The binding site on the CdiI immunity protein domain-containing protein from Enterobacteriaceae poses a problem of mixed chemistry. Acidic and basic side chains lie among aromatic and aliphatic ones, so a binder has to cover nonpolar surface without leaving nearby charges stripped of both water and partners. Here a 93-residue minibinder, facing the site with helices 1 and 4, was edited one position at a time. All structures and effects on binding described below were computed, and none was measured.

The target sequence was: MINKFLDHLMAAYFNQDYDLFGETIEEVMEEYLKCEGPEHAKGLIEDCNNFINRNEDVELEFLNLYRFDFDPSLWGITAKQFLTMISAQACRYLDAEK

The starting binder sequence was: SMRELLLEFKRRFEAKLIDEGIYEEAAGLGEGPTEEERERIIERVYELAAEAYEEIVEEEAEKGLDEKEKRLLRQLARIARYYARFIAQELLQ

Here is the predicted structure of the unmutated complex.
């Protein structure tokens, strides 16, 4: 499956019950990283980069795959901004692990 | 908390995968498993995740379930299926 790490994050953490993990994107990501660890962080970063670079219309493709789980526009951001934010947070997590 | 339930689910699910020998079974298939072999592994992985989830539900029900706990368990049910999907993908890639 292409994007298996991103798919898992979206399905398991960024769904209608995301608030069971946290109130903000950053807080939900903190719980995700704590629960899944560095292997998932690395896979997620790769998936986010590939998603942004491989899709001609990132916003449409993100909507097609994940709109029933998570809609970035309800948070005031684009899908590209969301993917960039979570990828950056995962990178900071990996740096802290060193 | 959601994290505590999730980590306990992961612990039980991983233990069941090991005890069942699923990793060895999948490794034995080599490259290009047949559709029947794939379906067998997938079905068994989902069954083990369901068993791990059901154990947690039974234990939490013994403590009594308020509306918050019921919501946590509904989320865990979804998560259990997603972990099964993720593991099946890893085993059969």

## Trial 1: R78K

The edit R78K, in helix 4, was predicted to diminish binding. Lysine retained the salt bridge that arginine made with target D17, so the contacts did not explain the loss. Arginine's broader guanidinium group may have met the carboxylate more favorably. The starting design was kept.

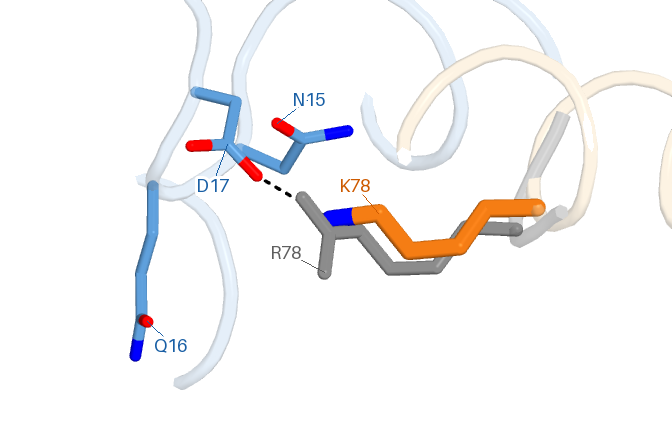
R78K is shown near target N15, Q16 and D17, with the old side chain in gray, the new one in orange and target residues in blue. These views use one predicted model apiece and draw its polar contacts as dashes; the text counts only contacts that most of the models share.

## Trial 2: Q75P

Q75P, also in helix 4, was predicted to be harmless, but offered no gain and was not adopted. Proline stayed against target L20 while giving up glutamine's hydrogen bonds to target N15 and the A12 backbone. Binder R71 also lost its contacts with target D17, D19 and L20. Some benefit of removing the glutamine may have offset these losses.

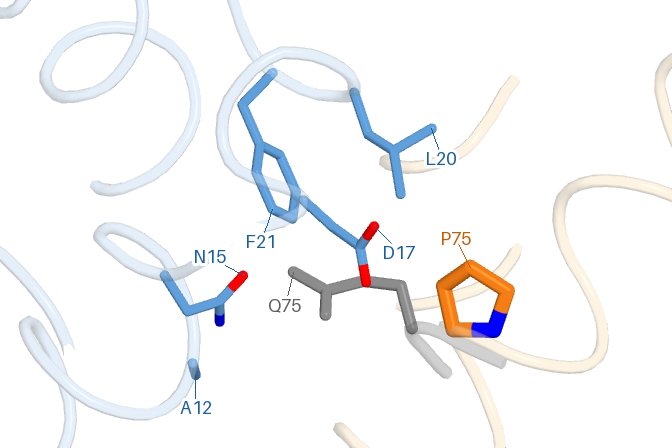
Q75P is shown with target A12, N15, D17, L20 and F21.

## Trial 3: R78I

R78I was expected to reduce affinity greatly relative to the starting design. The complex could not be modelled with confidence, leaving the new contacts unknown. Isoleucine has no charge to pair with target D17, which may explain why it fared worse than lysine.

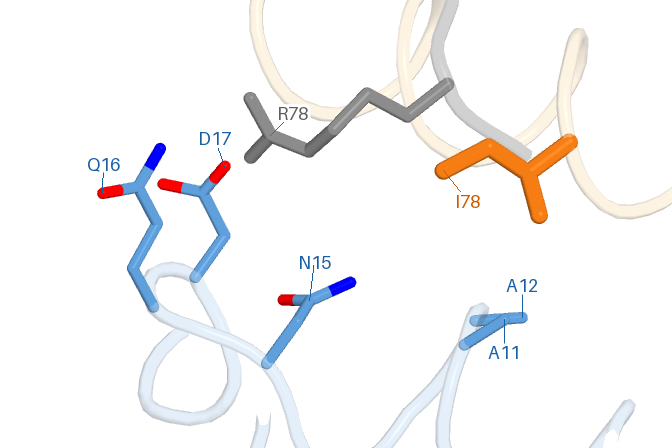
R78I is shown with target A11, A12, N15, Q16 and D17.

## Trial 4: M2L

In helix 1, M2L was computed to be strongly unfavorable. Methionine had rested against target L20 and F21, whereas the variant had no reliable placement. Leucine is also hydrophobic, so the patch may have needed the reach and flexibility of an unbranched chain.

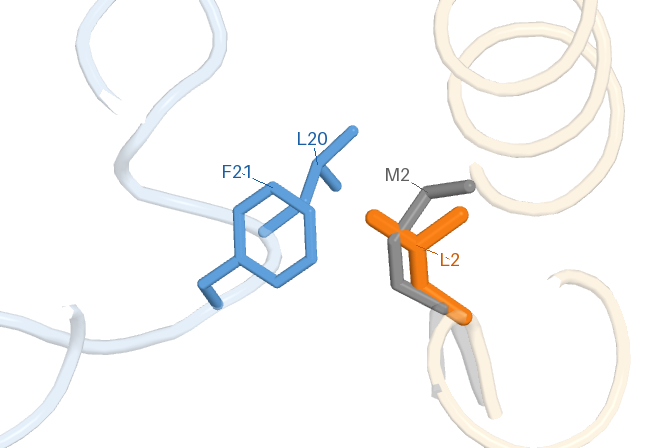
M2L is shown beside target L20 and F21.

## Trial 5: F86Y

A large loss of binding was predicted for F86Y, in helix 4. The phenylalanine ring had sat among target K4, F5, H8 and H40, and no trustworthy arrangement emerged with tyrosine. The added hydroxyl possibly lacked room or a hydrogen-bonding partner.

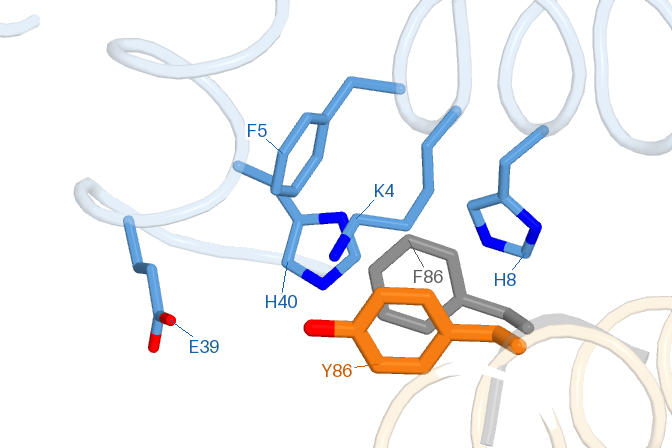
F86Y is shown among target K4, F5, H8, E39 and H40.

## Trial 6: M2D

M2D was predicted to be very harmful, and the binder's position became uncertain. Aspartate is short and charged, a poor substitute for methionine against nonpolar target L20 and F21. Together with M2L, this suggested that both shape and hydrophobicity mattered here.

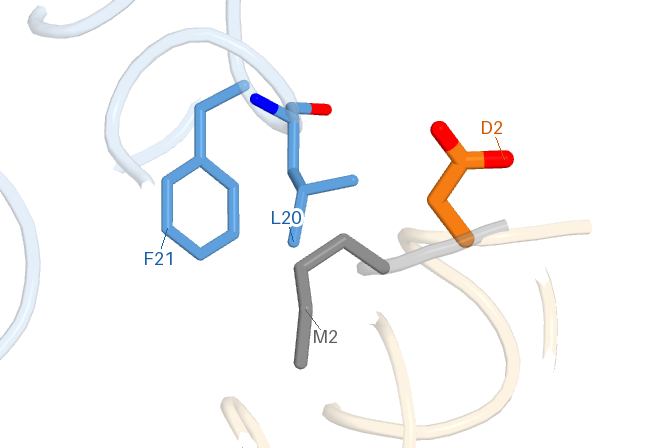
M2D is shown beside target L20 and F21.

## Trial 7: Y83W

The helix 4 edit Y83W was expected to reduce affinity. Like tyrosine, tryptophan lay against target H8 and E36 and hydrogen-bonded to the latter. However, the hydrogen bond to target Y13 disappeared, and binder I79 lost contact with target F21, perhaps because the larger ring disturbed the local fit.

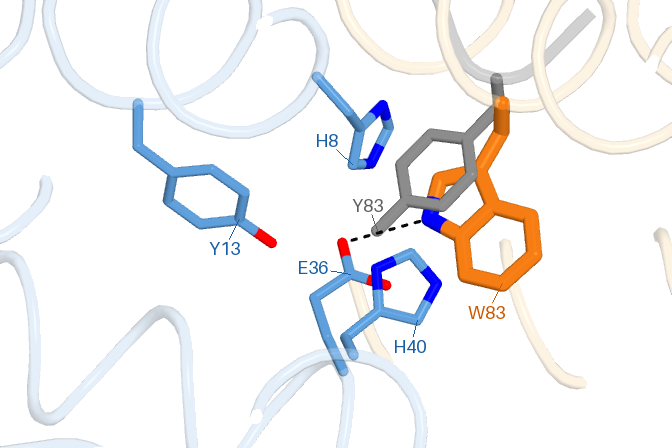
Y83W is shown with target H8, Y13, E36 and H40.

## Trial 8: R3I

R3I, in helix 1, was predicted to diminish binding sharply. Arginine had extended along target E31, K34 and C35, forming a salt bridge with E31, while isoleucine reached only C35. Losing the bridge and the packing apparently outweighed any relief from repulsion by target K34.

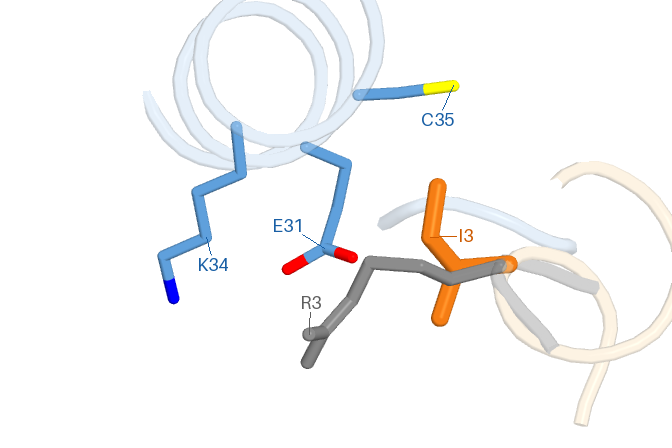
R3I is shown with target E31, K34 and C35.

## Trial 9: K10H

K10H, further along helix 1, was computed to be highly unfavorable. Lysine had made a hydrogen bond to the backbone of target C35 and a salt bridge with target E36. The variant gave no dependable structure, but a shorter, mostly neutral histidine would be unlikely to do both.

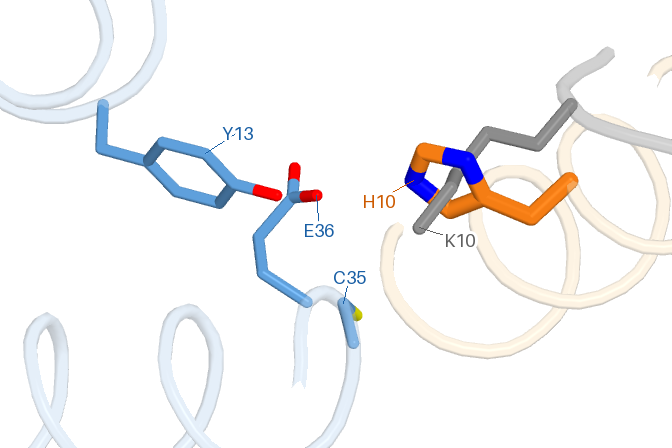
K10H is shown with target Y13, C35 and E36.

## Trial 10: Q89D

Near the end of helix 4, Q89D was predicted to be severely harmful. Glutamine had lain against target M1, and the aspartate variant could not be placed reliably. That modest contact did not account for so large an effect. The starting design remained the best design so far.

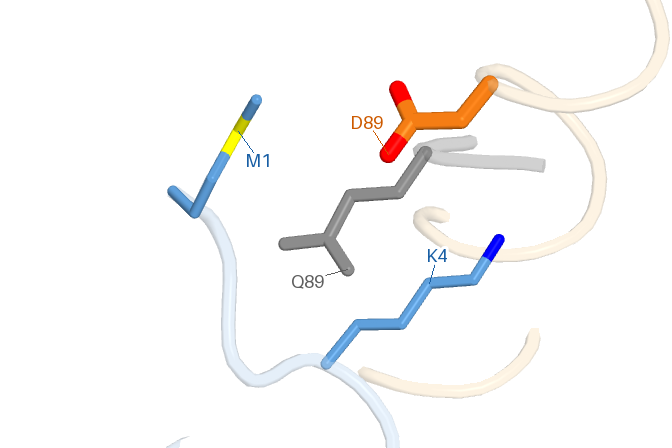
Q89D is shown near target M1 and K4.

## Trial 11: Q75A

Q75A was predicted to boost binding greatly and was carried forward in the best design so far. Glutamine's hydrogen bonds to target N15 and the A12 backbone were lost, and alanine only grazed target D17 and L20, so new contacts did not explain the gain. Accommodating and desolvating glutamine may have cost more than its bonds returned. Proline would have removed that cost too, but it strains a helix, whereas alanine stabilizes one.

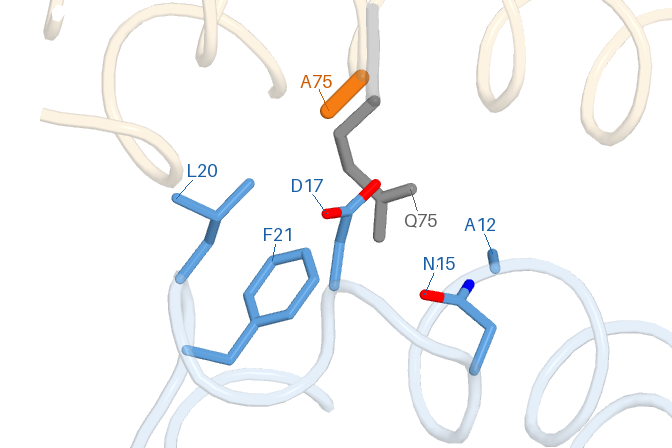
Q75A is shown with target A12, N15, D17, L20 and F21.

## Trial 12: Q89D

Repeated on the design carrying Q75A, Q89D was computed to be unfavorable, though less so than before. Glutamine now only brushed target M1 and K4, and aspartate brushed M1 alone. These faint contacts explained little. Aspartate's low helix propensity, or its charge next to binder E90, may have contributed on both occasions.

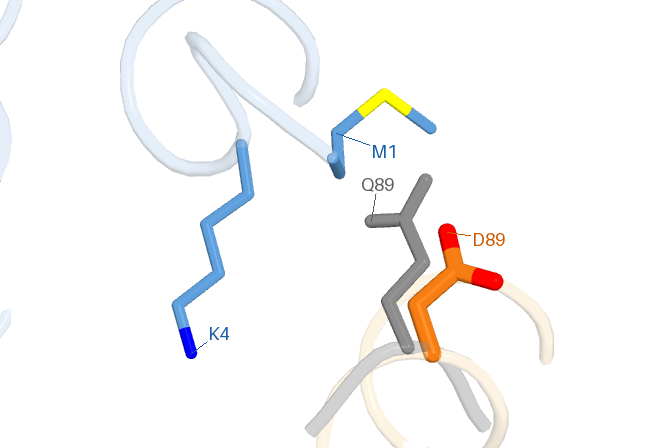
Q89D is shown with target M1 and K4.

## Trial 13: K10Q

K10Q was expected to reduce affinity markedly compared with the best design so far. Glutamine replaced the salt bridge to target E36 with a neutral hydrogen bond and made none to the backbone of target C35. Polarity alone seemed insufficient at this position.

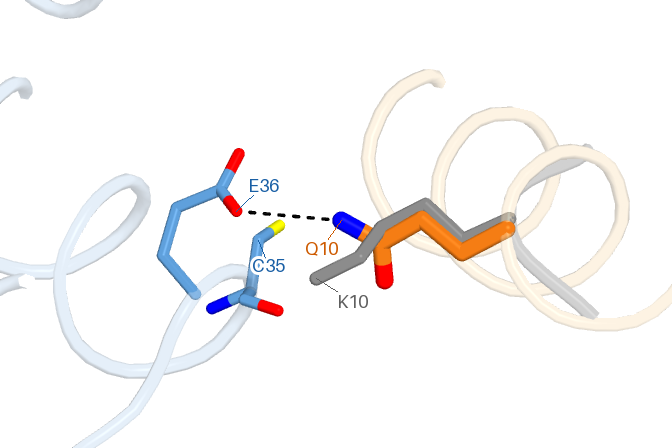
K10Q is shown beside target C35 and E36.

## Trial 14: K10N

For K10N, the prediction was a steep fall in binding, with no credible model of the complex. Asparagine has neither the length nor the charge with which lysine engaged target C35 and E36. The histidine, glutamine and asparagine variants all pointed to a need for a long cationic side chain.

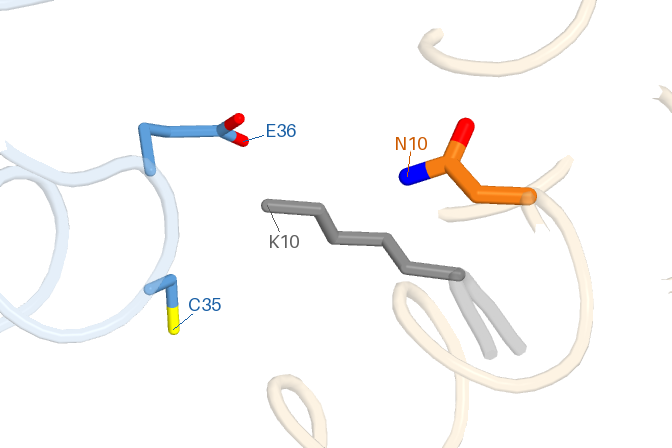
K10N is shown beside target C35 and E36.

## Trial 15: R71M

R71M, early in helix 4, was predicted to be very harmful. Methionine preserved the contact with target L20 but lost the salt bridges to D17 and D19 in the target's loop. Charge pairing therefore appeared important in this design, although Q75P had shed the same bridges without a net penalty.

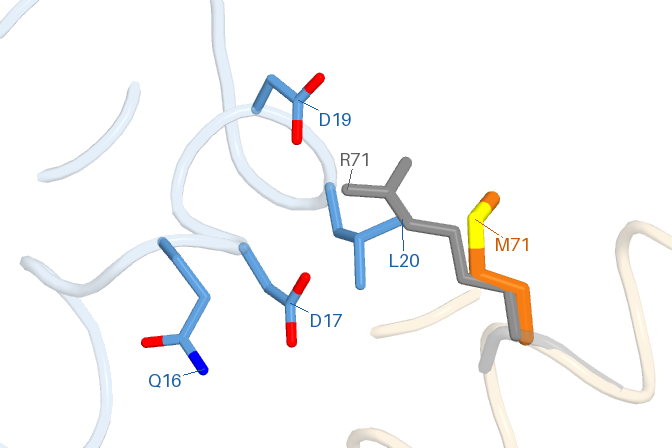
R71M is shown with target Q16, D17, D19 and L20.

## Trial 16: Y82F

In the middle of helix 4, Y82F was computed to be neutral and was not retained. Either ring covered target A11 and A12, suggesting that the tyrosine hydroxyl contributed little. Binder Q93 gained a hydrogen bond to target K4 without evident benefit.

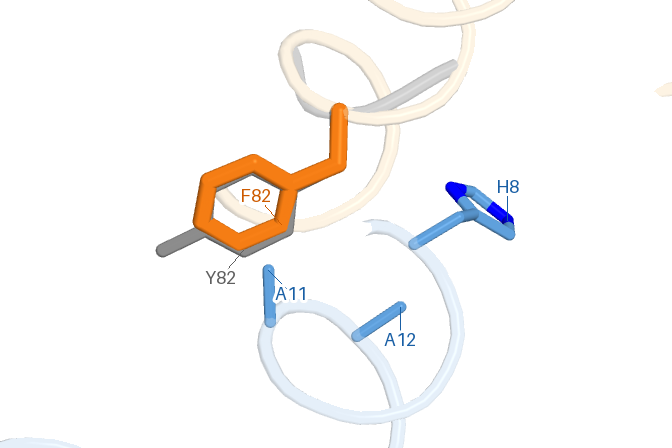
Y82F is shown with target H8, A11 and A12.

## Trial 17: R85L

R85L, in helix 4, was predicted to diminish binding substantially. Arginine had made only glancing contact with target D7, H8 and A11. Leucine made no persistent contact, and binder Y82 lost its hold on target A12. These small changes scarcely explained the effect, although longer-range attraction to acidic target D7 may have mattered.

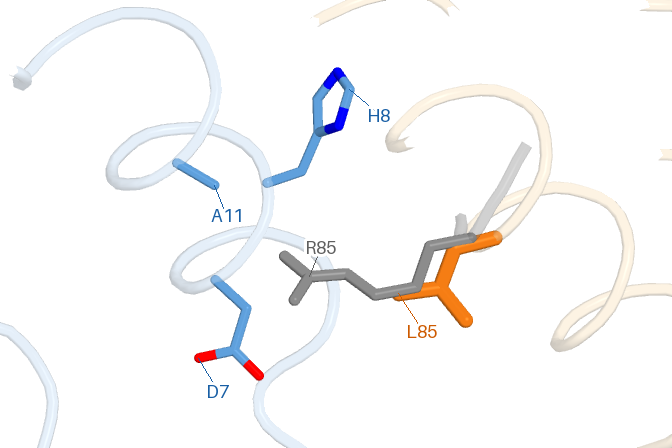
R85L is shown with target D7, H8 and A11.

## Trial 18: Y82S

Y82S was expected to enhance affinity and was kept. Serine exchanged the ring's contact with target A11 and A12 for a hydrogen bond to target H8. Elsewhere, binder R3, I79 and F86 lost packing against target K34, F21 and H8, respectively. Since tyrosine and phenylalanine had been equivalent, the gain plausibly came from a hydroxyl close to the backbone, from reduced bulk, or from both.

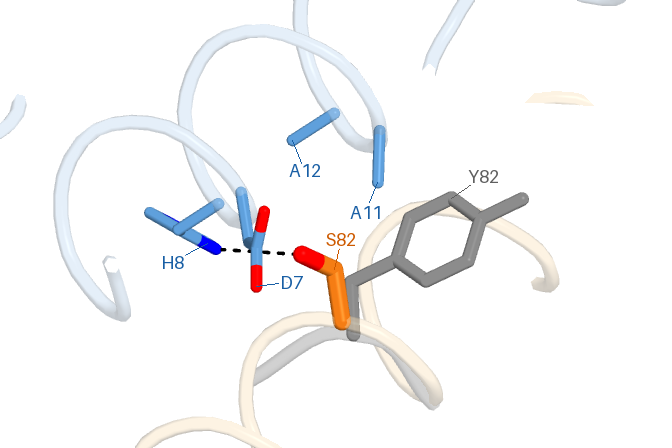
Y82S is shown with target D7, H8, A11 and A12.

## The resulting design

The best design overall combined Q75A and Y82S. It was predicted to bind far better than the starting design, and its interface was modelled with confidence.

Its sequence was: SMRELLLEFKRRFEAKLIDEGIYEEAAGLGEGPTEEERERIIERVYELAAEAYEEIVEEEAEKGLDEKEKRLLRALARIARSYARFIAQELLQ

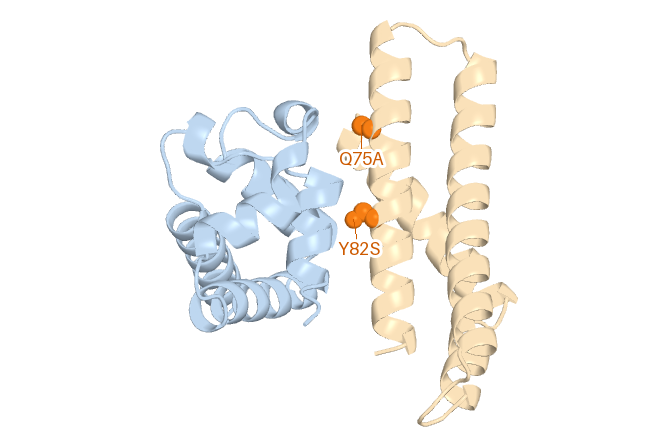
The whole final complex is shown with the target in pale blue, the binder in pale orange and the changed side chains, A75 and S82, as orange spheres.

## What the target favored

The predictions favored long, positive side chains opposite the target's acids: binder R3 against E31, K10 against E36, R71 against D17 and D19, and R78 against D17. Arginine was also preferred to leucine at binder position 85, where in the final model it hydrogen-bonded to the backbone of target D7. Every neutral replacement tried at these positions carried a large predicted penalty.

The packing positions appeared to need particular shapes. Binder M2 suited target L20 and F21, binder Y83 suited target H8 and E36, and binder F86 suited target K4, F5 and H40, with even conservative edits computed to be unfavorable. Binder L6, L7, L72 and I79 supplied further nonpolar contact but were not varied.

Small side chains were favored on helix 4 at positions 75, as alanine, and 82, as serine within reach of target H8. The predictions argued against removing the positive charges, enlarging the rings at binder positions 83 and 86, branching or charging position 2, and placing aspartate at position 89.